Reading the mutations in a minibinder for a Micromonospora DUF3168 protein

The target, a DUF3168 domain-containing protein from Micromonospora: MGSSIPAALDYLAREIPLLEPVREASVAVSDGWPTQRSDRMIAIGVLPEDEDTSVVVSYAELSRQEYEDVEVPCIVVVRCGGSTATADARRGAYALIDAIQELVRSDRRFGGAIEPGLPARIVRSAVSQTADVRQAGEGRVCEVRFTLAWRHRG

The starting binder, 67 residues long: MNEEAREQRRALRATLRDRFGDEVDRMTARELRALLSEHAAEFTDDQLFVGEMMARIQAHASGEDAR

Folding the sequences together gives this model.
Amino acid sequence: MGSSIPAALDYLAREIPLLEPVREASVAVSDGWPTQRSDRMIAIGVLPEDEDTSVVVSYAELSRQEYEDVEVPCIVVVRCGGSTATADARRGAYALIDAIQELVRSDRRFGGAIEPGLPARIVRSAVSQTADVRQAGEGRVCEVRFTLAWRHRG
Amino acid sequence: MNEEAREQRRALRATLRDRFGDEVDRMTARELRALLSEHAAEFTDDQLFVGEMMARIQAHASGEDAR
Repeated sequence: MGSSIPAALDYLAREIPLLEPVREASVAVSDGWPTQRSDRMIAIGVLPEDEDTSVVVSYAELSRQEYEDVEVPCIVVVRCGGSTATADARRGAYALIDAIQELVRSDRRFGGAIEPGLPARIVRSAVSQTADVRQAGEGRVCEVRFTLAWRHRG
Repeated sequence: MNEEAREQRRALRATLRDRFGDEVDRMTARELRALLSEHAAEFTDDQLFVGEMMARIQAHASGEDAR
């Protein structure tokens, strides 16, 4: 059993699109850098200048057991219009974050991809609320940049 | 698909450098977004999408580096 990374990333790319809030809002989910415009999107495993889905990995040894520590930087973006667009975008973004958090809490093994030393969880997040750069539509954007992390026993 | 995303980013970086100089490589996410917004009419919707994602991912990585 090698790295947890291939199967765990496949699990996220497969299961996140199936979450009810993600399906109901027609959210575009990308495995790595997105290539399609969308008012609602989730990008899994993104780092600058990377060509593929990217994660940060490090290895540890404790009491002759090897561990694989994985961090998956992710981004959620929601764009809304209207007089309450800022609040609507924020509510939309965190509905998606909450759904992802429930997924990883409900299946600590990612369908068998991970043998947990530490279960998957969100370890960092940052939110920005801005006007859409295309100003002509007068949209508001909420982006949440967060990192999923786990420790896999090798 | 990942090759398409890489080409999109590479092409936009080349365009930005040509128009605004090499200092675009050292812009913060906020500065890059401001540049794109100020010049939005000069770019296609696809180019603006790519530029926004570049800024977002850069901001994410900067937060990770601050650990």

The target's site combines strand residues, including Met41, Ile75, Val77, Glu143 and Arg145, with loops around Trp33 to Arg37, Val46 to Asp52, and Val133 and Arg134. The binder faces it mainly with helix 4, flanked by helices 1 and 3. All structures and effects on binding here come from prediction, not laboratory testing. Mutated residues always belong to the binder, and each mutant is built on, and compared with, the best so far, called the working design.

We begin with Ala29Gly/Leu48Phe. Ala29 in helix 3 has no lasting target contact, while Leu48 in helix 4 rests against the target's Arg134. With this pair included, the binder is predicted to outbind the starting design, and it becomes the working design. Gly29 stays off the interface, but Phe48 reaches target Val133 as well. The broader ring plausibly covers this loop better, though neither mutation is tested alone.

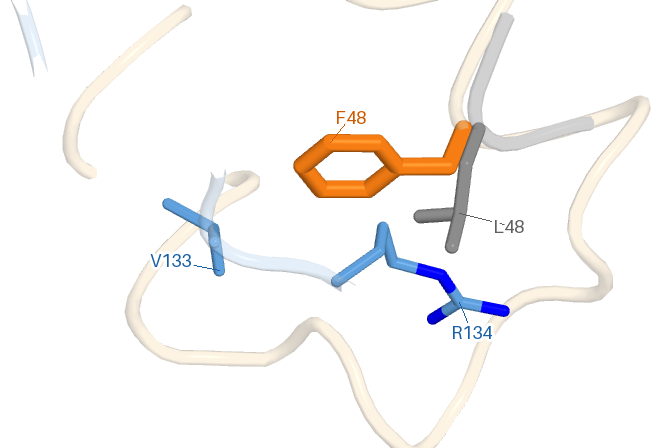
Leu48Phe beside target Val133 and Arg134, with the old side chain gray, the new one orange and target residues blue. Throughout, dashed lines are the polar contacts of just the one model drawn; a bond that most other predictions lack is treated as absent in the text.

Next is Arg10Ser/Asp45Ser/Ala61Ser/Glu64Asn. Arg10 makes no regular contact, Asp45 forms a salt bridge with target Arg134, Ala61 touches target Pro48, and Glu64's backbone hydrogen-bonds to target Arg145. Following these mutations, the modelled complex is far less stable, with no reliable placement of the binder. Losing a charge pair and putting a hydroxyl against proline may both contribute.

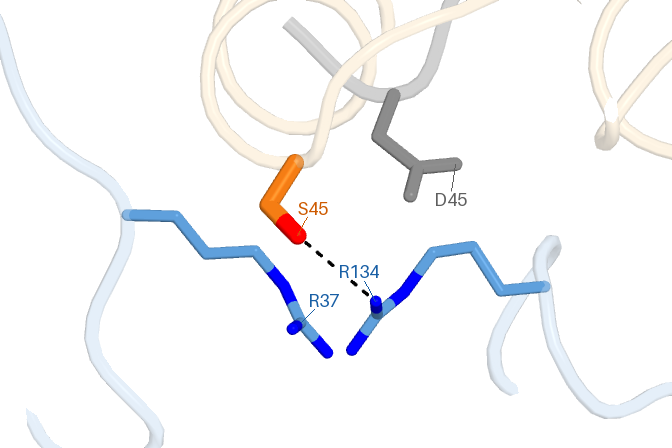
Asp45Ser with target Arg37 and Arg134.

In Met1Arg/Ala5Ser/Arg6Tyr/His60Ile, the old Met1 and Ala5 graze target Asp52 and Thr35 respectively, and Arg6 pairs with target Glu51. His60 nestles among the target's Pro73, Ile75, Arg145 and Phe146, hydrogen-bonding to the backbone of Cys74 and Phe146. The predicted outcome is a large loss of affinity. Arg1 and Tyr6 hold no contact, Ser5 only brushes the target, and Ile60 retains just target Arg145. Isoleucine's side chain cannot hydrogen-bond, a likely part of the cost.

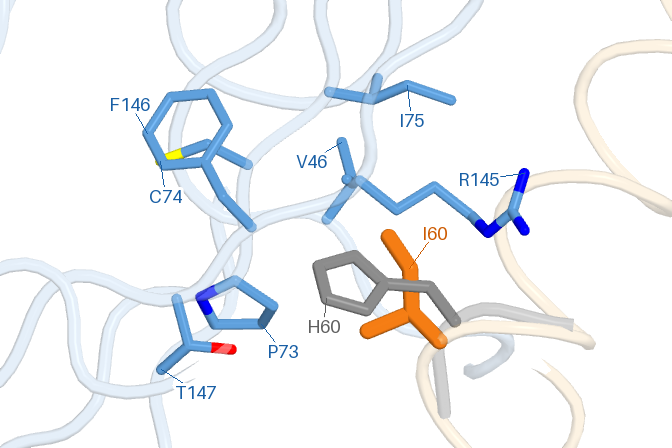
His60Ile with target Pro73, Cys74, Ile75, Arg145 and Phe146.

Phe49Asn/Met53Phe/Met54Glu/Arg56His alters helix 4. Phe49 lies against target Pro34, Gln36, Arg37 and Met41, Met53 against target Trp33, Pro34 and Met41, and Met54 against that same Trp33. Arg56 touches target Val77 and pairs with Glu143. The set greatly weakens predicted binding, leaving the binder's position uncertain. Polar replacements at 49 and 54 probably suit this largely hydrophobic patch poorly.

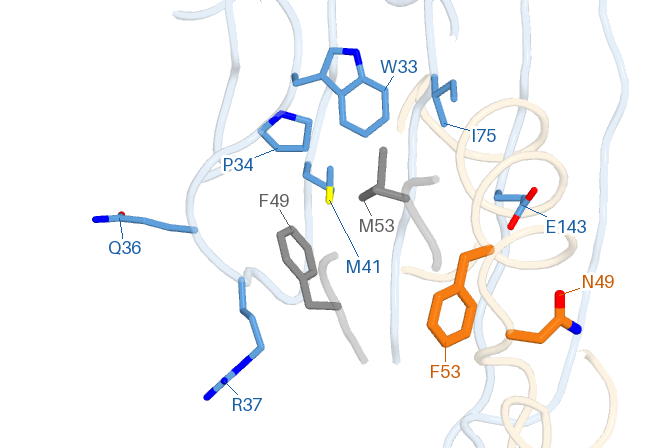
Met53Phe/Phe49Asn laid onto the earlier design's pose, near target Trp33, Pro34, Arg37 and Met41.

Leu35Phe/Ala59Val changes a helix 3 leucine with no lasting target contact and a helix 4 alanine touching target Arg145. In its presence, predicted binding appears enhanced, and both mutations are carried forward. Phe35 remains off the interface and Val59 keeps the same partner, while binder Arg13 gains a salt bridge to target Glu49. Valine may cover more of Arg145's hydrocarbon stem, but the contacts do not settle the cause.

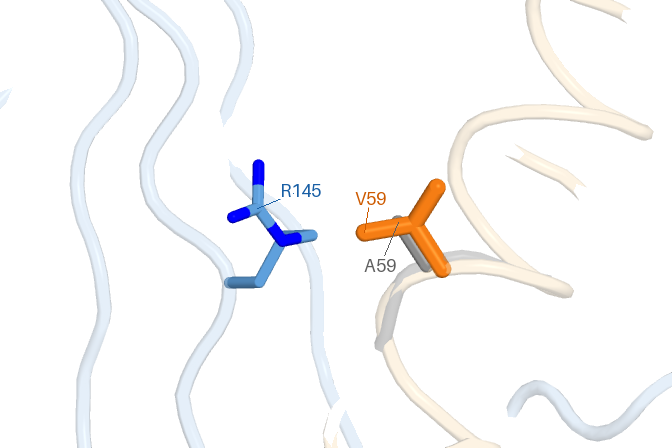
Ala59Val beside target Arg145.

Now take Arg9Phe/Ala41Asp/Phe49Met/His60Asp. Arg9 touches target Trp33 and pairs with Glu49, and Ala41 grazes target Arg134. Phe49 covers the target's Pro34 to Arg37 and Met41, while His60 bonds to the target backbone. With these mutations, the binder is expected to fall far behind the working design, and no trustworthy complex emerges. A salt bridge and two well-embedded rings go together, so no single cause stands out.

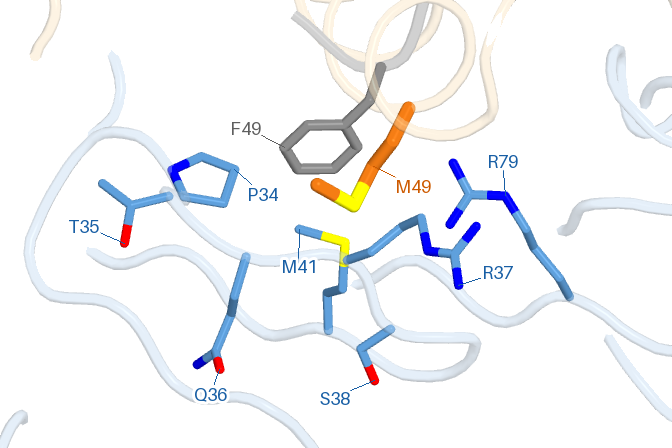
Phe49Met with target Pro34 to Ser38, Met41 and Arg79.

In Asp25Leu/Asp45Glu/Gln58Met/Ala66Val, positions 25 and 66 start without regular contacts. Asp45 touches target Arg37 and pairs with Arg134, and Gln58 skims target Pro48. Following these mutations, the modelled complex is more stable, making this the working design. Glu45 now forms its salt bridge with target Arg37, and Met58 settles against Pro48, while Leu25 and Val66 stay clear. Binder Arg6 also gains target Asp50, although Arg13 loses its bridge. A longer acid and a nonpolar partner for proline are both plausible contributors.

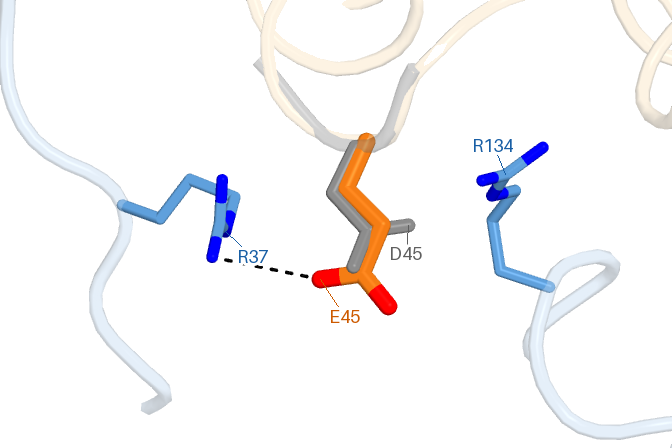
Asp45Glu with target Arg37 and Arg134.

Arg6Met/Ser37Pro replaces an arginine that pairs with the target's Asp50, Glu51 and Asp52, and a serine that grazes target Val133. The prediction is a large loss of affinity, with no dependable binding arrangement. Methionine offers the acidic loop no charge, and proline may distort helix 3.

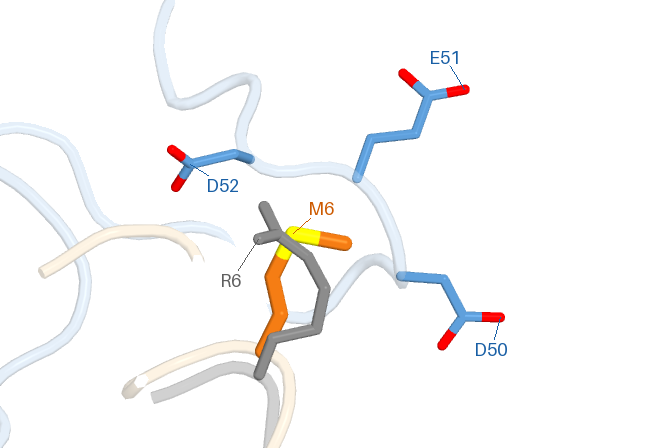
Arg6Met beside target Asp50, Glu51 and Asp52.

Arg6Gln/Ala40Leu/Phe49Glu/His60Glu changes that same arginine, the Phe49 and His60 rings in their respective pockets, and Ala40, whose backbone hydrogen-bonds to target Arg134. The combination sharply weakens predicted binding, and the binder cannot be placed with confidence. Bringing charged groups into both partly nonpolar pockets is probably costly, as is neutralizing position 6.

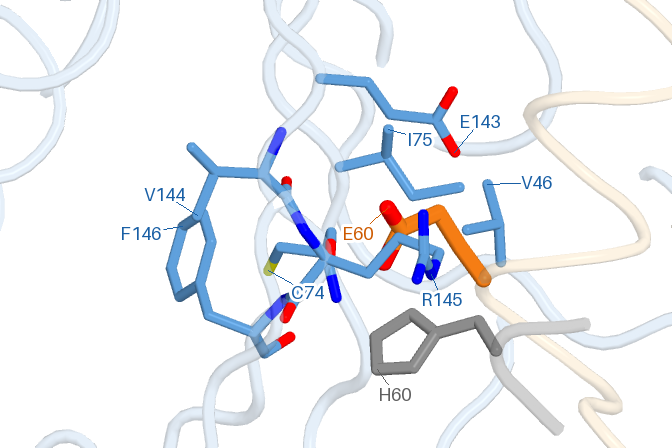
His60Glu laid onto the earlier design's pose, near target Cys74, Ile75, Glu143, Arg145 and Phe146.

In Phe43Gln/Phe48Asp/Arg56Leu/His60Ser, the old Phe43 backbone bonds to target Arg134, and Phe48 covers target Val133 and Arg134. Arg56 pairs with target Glu143, and His60 bonds to the target backbone. With these mutations present, predicted binding appears greatly diminished, and the geometry is uncertain. Loss of ring surface and of a charge pair could each be responsible.

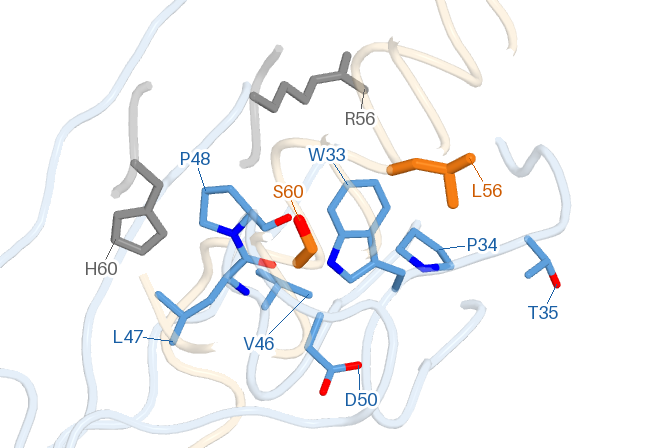
His60Ser/Arg56Leu laid onto the earlier design's pose, with target Trp33 to Thr35, Val46 to Pro48, and Asp50.

Asn2Tyr/Arg56Asn involves Asn2, which hydrogen-bonds to the backbone of target Trp33 and Glu51 and touches Asp52, and Arg56, the partner of target Val77 and Glu143. Carrying this pair, the binder is predicted to underperform the working design badly. Tyr2 only brushes target Asp31 and Asp52. Asn56 hydrogen-bonds to target Glu143 and Arg145 but loses Val77 and the salt bridge. Neutral hydrogen bonds may be a poor substitute, though the loosened N-terminus could also explain the result.

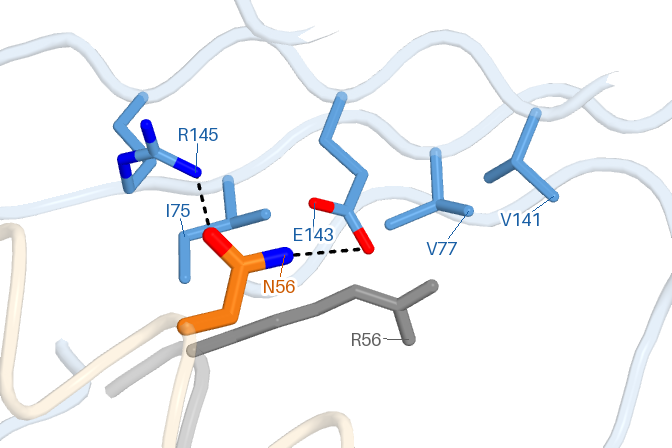
Arg56Asn with target Ile75, Val77, Val141, Glu143 and Arg145.

Asn2Ser/Glu4Met changes the same asparagine and a helix 1 glutamate resting on target Thr35. Following these mutations, the modelled complex is less stable. Met4 keeps that contact, and Ser2 hydrogen-bonds to target Asp52, but the bonds to the target's Trp33 and Glu51 backbone vanish. Serine may be too short to link the two loops as an amide can.

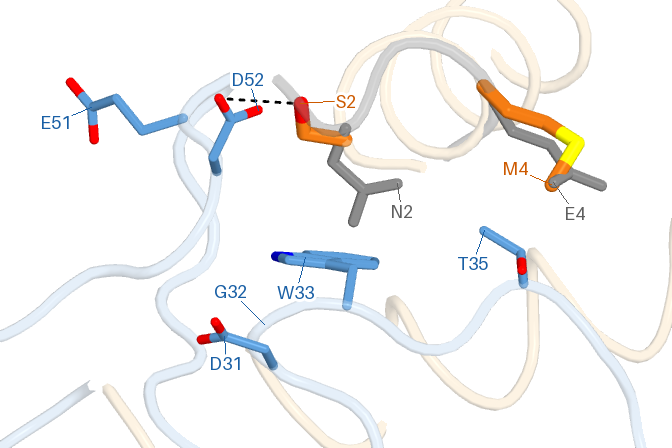
Asn2Ser/Glu4Met with target Trp33, Thr35, Glu51 and Asp52.

In Arg33Thr/Phe49Val, the old Arg33 pairs with target Glu143 while sitting near the like-charged Arg145, and Phe49 covers the target's Pro34 loop and Met41. The predicted outcome is a steep drop in affinity, without a credible docking position. Valine probably underfills the ring's space, and threonine cannot keep the salt bridge.

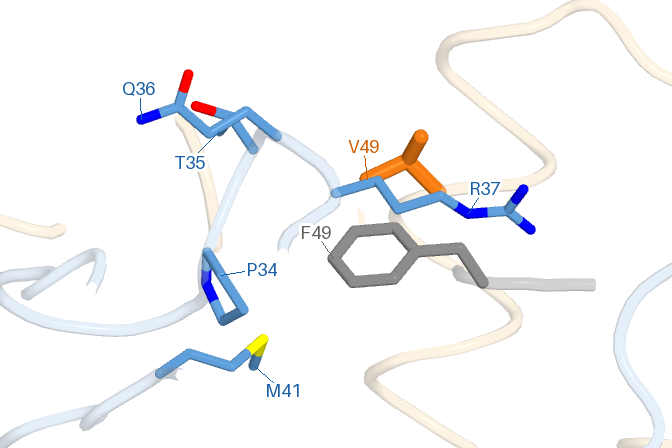
Phe49Val with target Pro34 to Arg37 and Met41.

Phe48Val/Asp65Glu replaces the ring over target Val133 and Arg134 and a tail aspartate paired with target Arg145. This greatly weakens computed binding. Val48 keeps both partners, presumably with less surface, while Glu65 only skims Arg145, and binder Arg6 loses salt bridges. Keeping the same charge does not guarantee keeping its pairing.

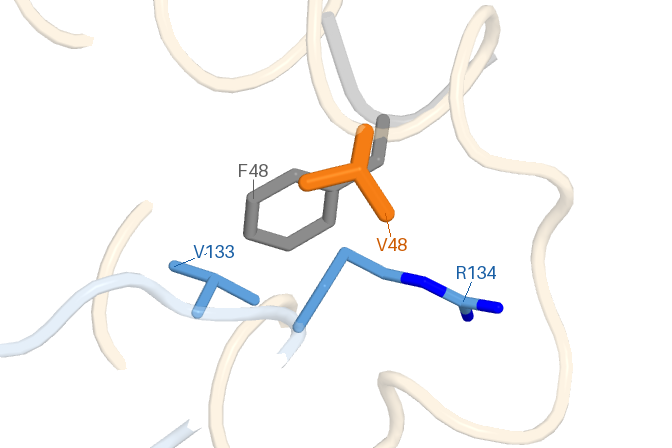
Phe48Val beside target Val133 and Arg134.

Phe49Trp/Met58Gln changes the ring against the target's Pro34 loop and Met41, and the methionine against target Pro48. In its presence, predicted binding appears much diminished. Trp49 keeps the loop but loses Met41, and Gln58 again merely grazes Pro48. The larger ring may not seat as deeply, though the reversal at 58 shares suspicion.

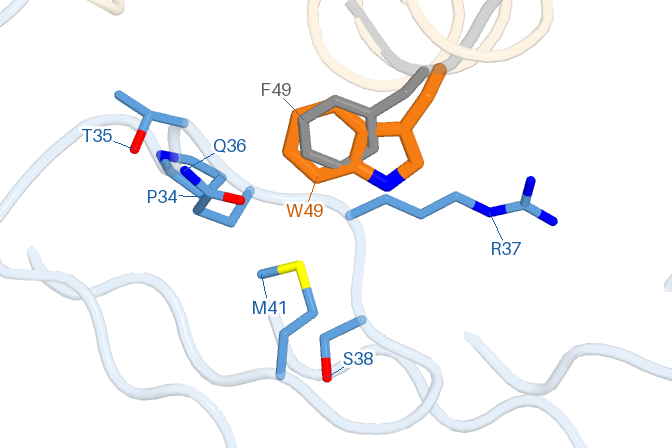
Phe49Trp with target Pro34 to Ser38 and Met41.

In Gln8Met/Phe49Ala, the old Gln8 hydrogen-bonds to the backbone of target Thr35, and Phe49 lies along that same loop. With this pair included, the binder is expected to trail the working design by a wide margin. Met8 loses the bond, and Ala49 touches only target Arg37. Both mutations probably loosen the hold on this loop.

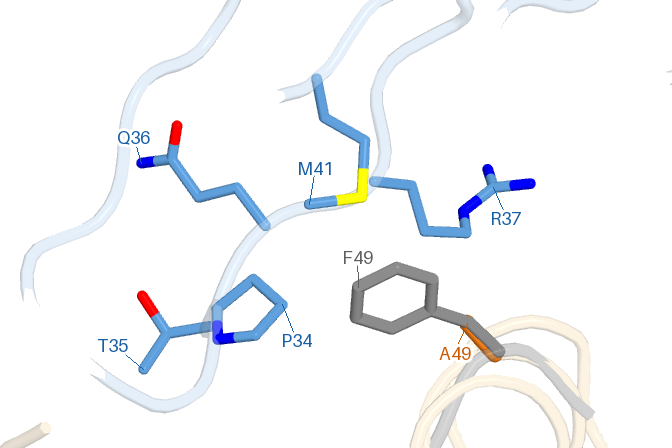
Phe49Ala with target Pro34 to Arg37 and Met41.

Arg56Gly/Ile57Thr changes the partner of target Glu143 and an isoleucine tucked among target Trp33, Val46, Leu47 and Pro48. Following these mutations, the modelled complex is far less stable and its arrangement unreliable. Glycine removes the salt bridge and tends to destabilize helices, while threonine likely fits the nonpolar pocket poorly.

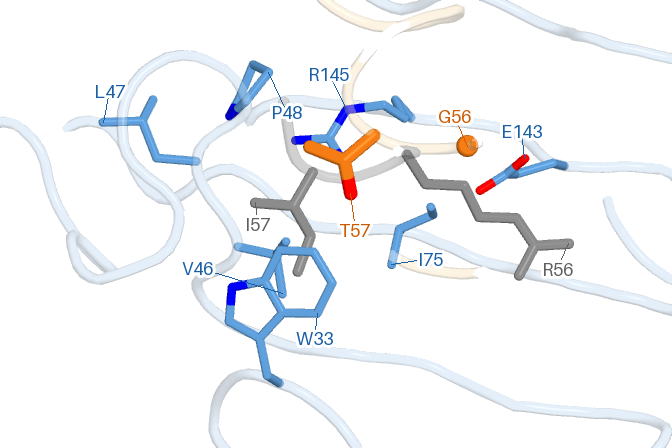
Ile57Thr/Arg56Gly with target Trp33, Val46 to Pro48, and Glu143.

Glu45Asp/Arg56Phe alters the salt bridges to target Arg37 and Glu143, respectively. The prediction is a large loss of affinity, with no convincing placement. Earlier working designs tolerated Asp45, so suspicion falls mainly on Phe56, which cannot answer the target's negative charge.

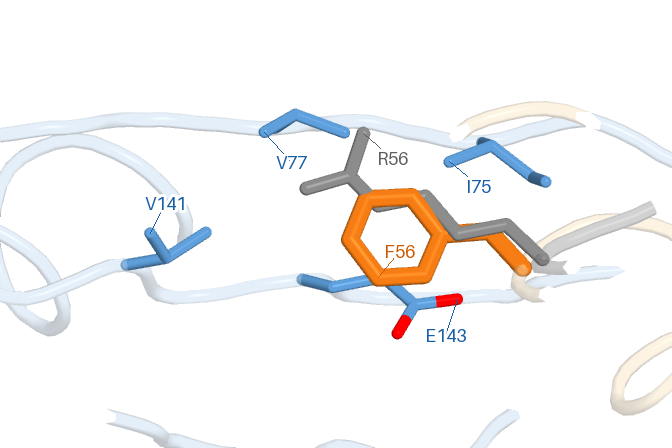
Arg56Phe with target Ile75, Val77, Val141 and Glu143.

Ala40Pro/Phe48Leu changes two residues at the target's Arg134, one bonded through its backbone and the other covering it and Val133. The pair greatly weakens predicted binding. Pro40 loses the hydrogen bond and Leu48 loses Val133. Proline may disturb helix 3, compounding the loss of ring surface.

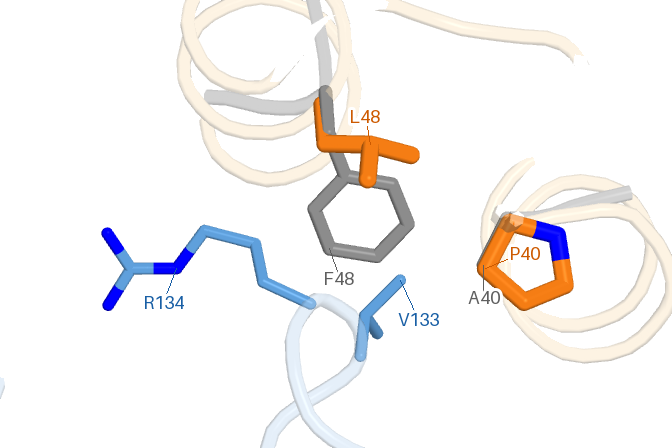
Phe48Leu/Ala40Pro beside target Val133 and Arg134.

The best design overall therefore carries Asp25Leu/Ala29Gly/Leu35Phe/Asp45Glu/Leu48Phe/Gln58Met/Ala59Val/Ala66Val. It is predicted to bind far better than the start, with a confidently modelled interface.

Its sequence: MNEEAREQRRALRATLRDRFGDEVLRMTGRELRAFLSEHAAEFTEDQFFVGEMMARIMVHASGEDVR

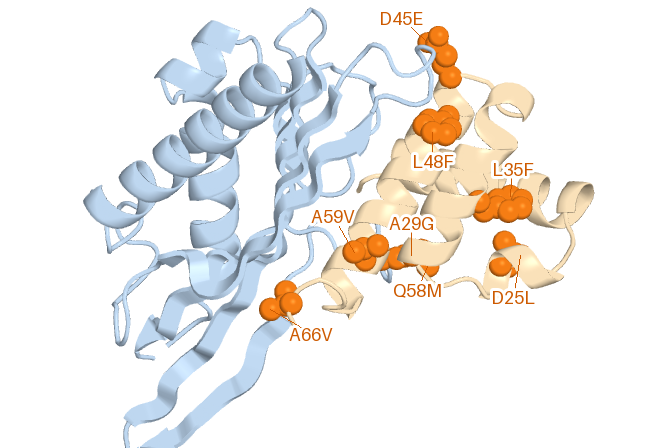
The whole final complex, target pale blue and binder pale orange, with side chains that differ from the start as orange spheres.

Because the mutations came in groups, each position's role is inferred. The predictions favor a nonpolar face on binder helix 4: Phe48 over target Val133 and Arg134, Phe49 against target Pro34 and Met41, and Met53, Met54, Ile57 and Met58 along the target's Trp33, Pro34 and Pro48. They also favor binder His60, which both fills a pocket and hydrogen-bonds to the target backbone.

Around that core, they favor matched charges: binder Arg56 for target Glu143, Arg6 and Arg9 for the acidic Asp50 to Asp52 loop, and acids at 45 and 65 for target Arg37 and Arg145. Amides at binder positions 2 and 8 suit the exposed target backbone. On this evidence, avoid smaller side chains at binder position 48, polar replacements on the nonpolar face, proline in helix 3, and replacing Arg6, Phe49, Arg56 or His60, since every mutant that changed one of those four fared far worse in prediction.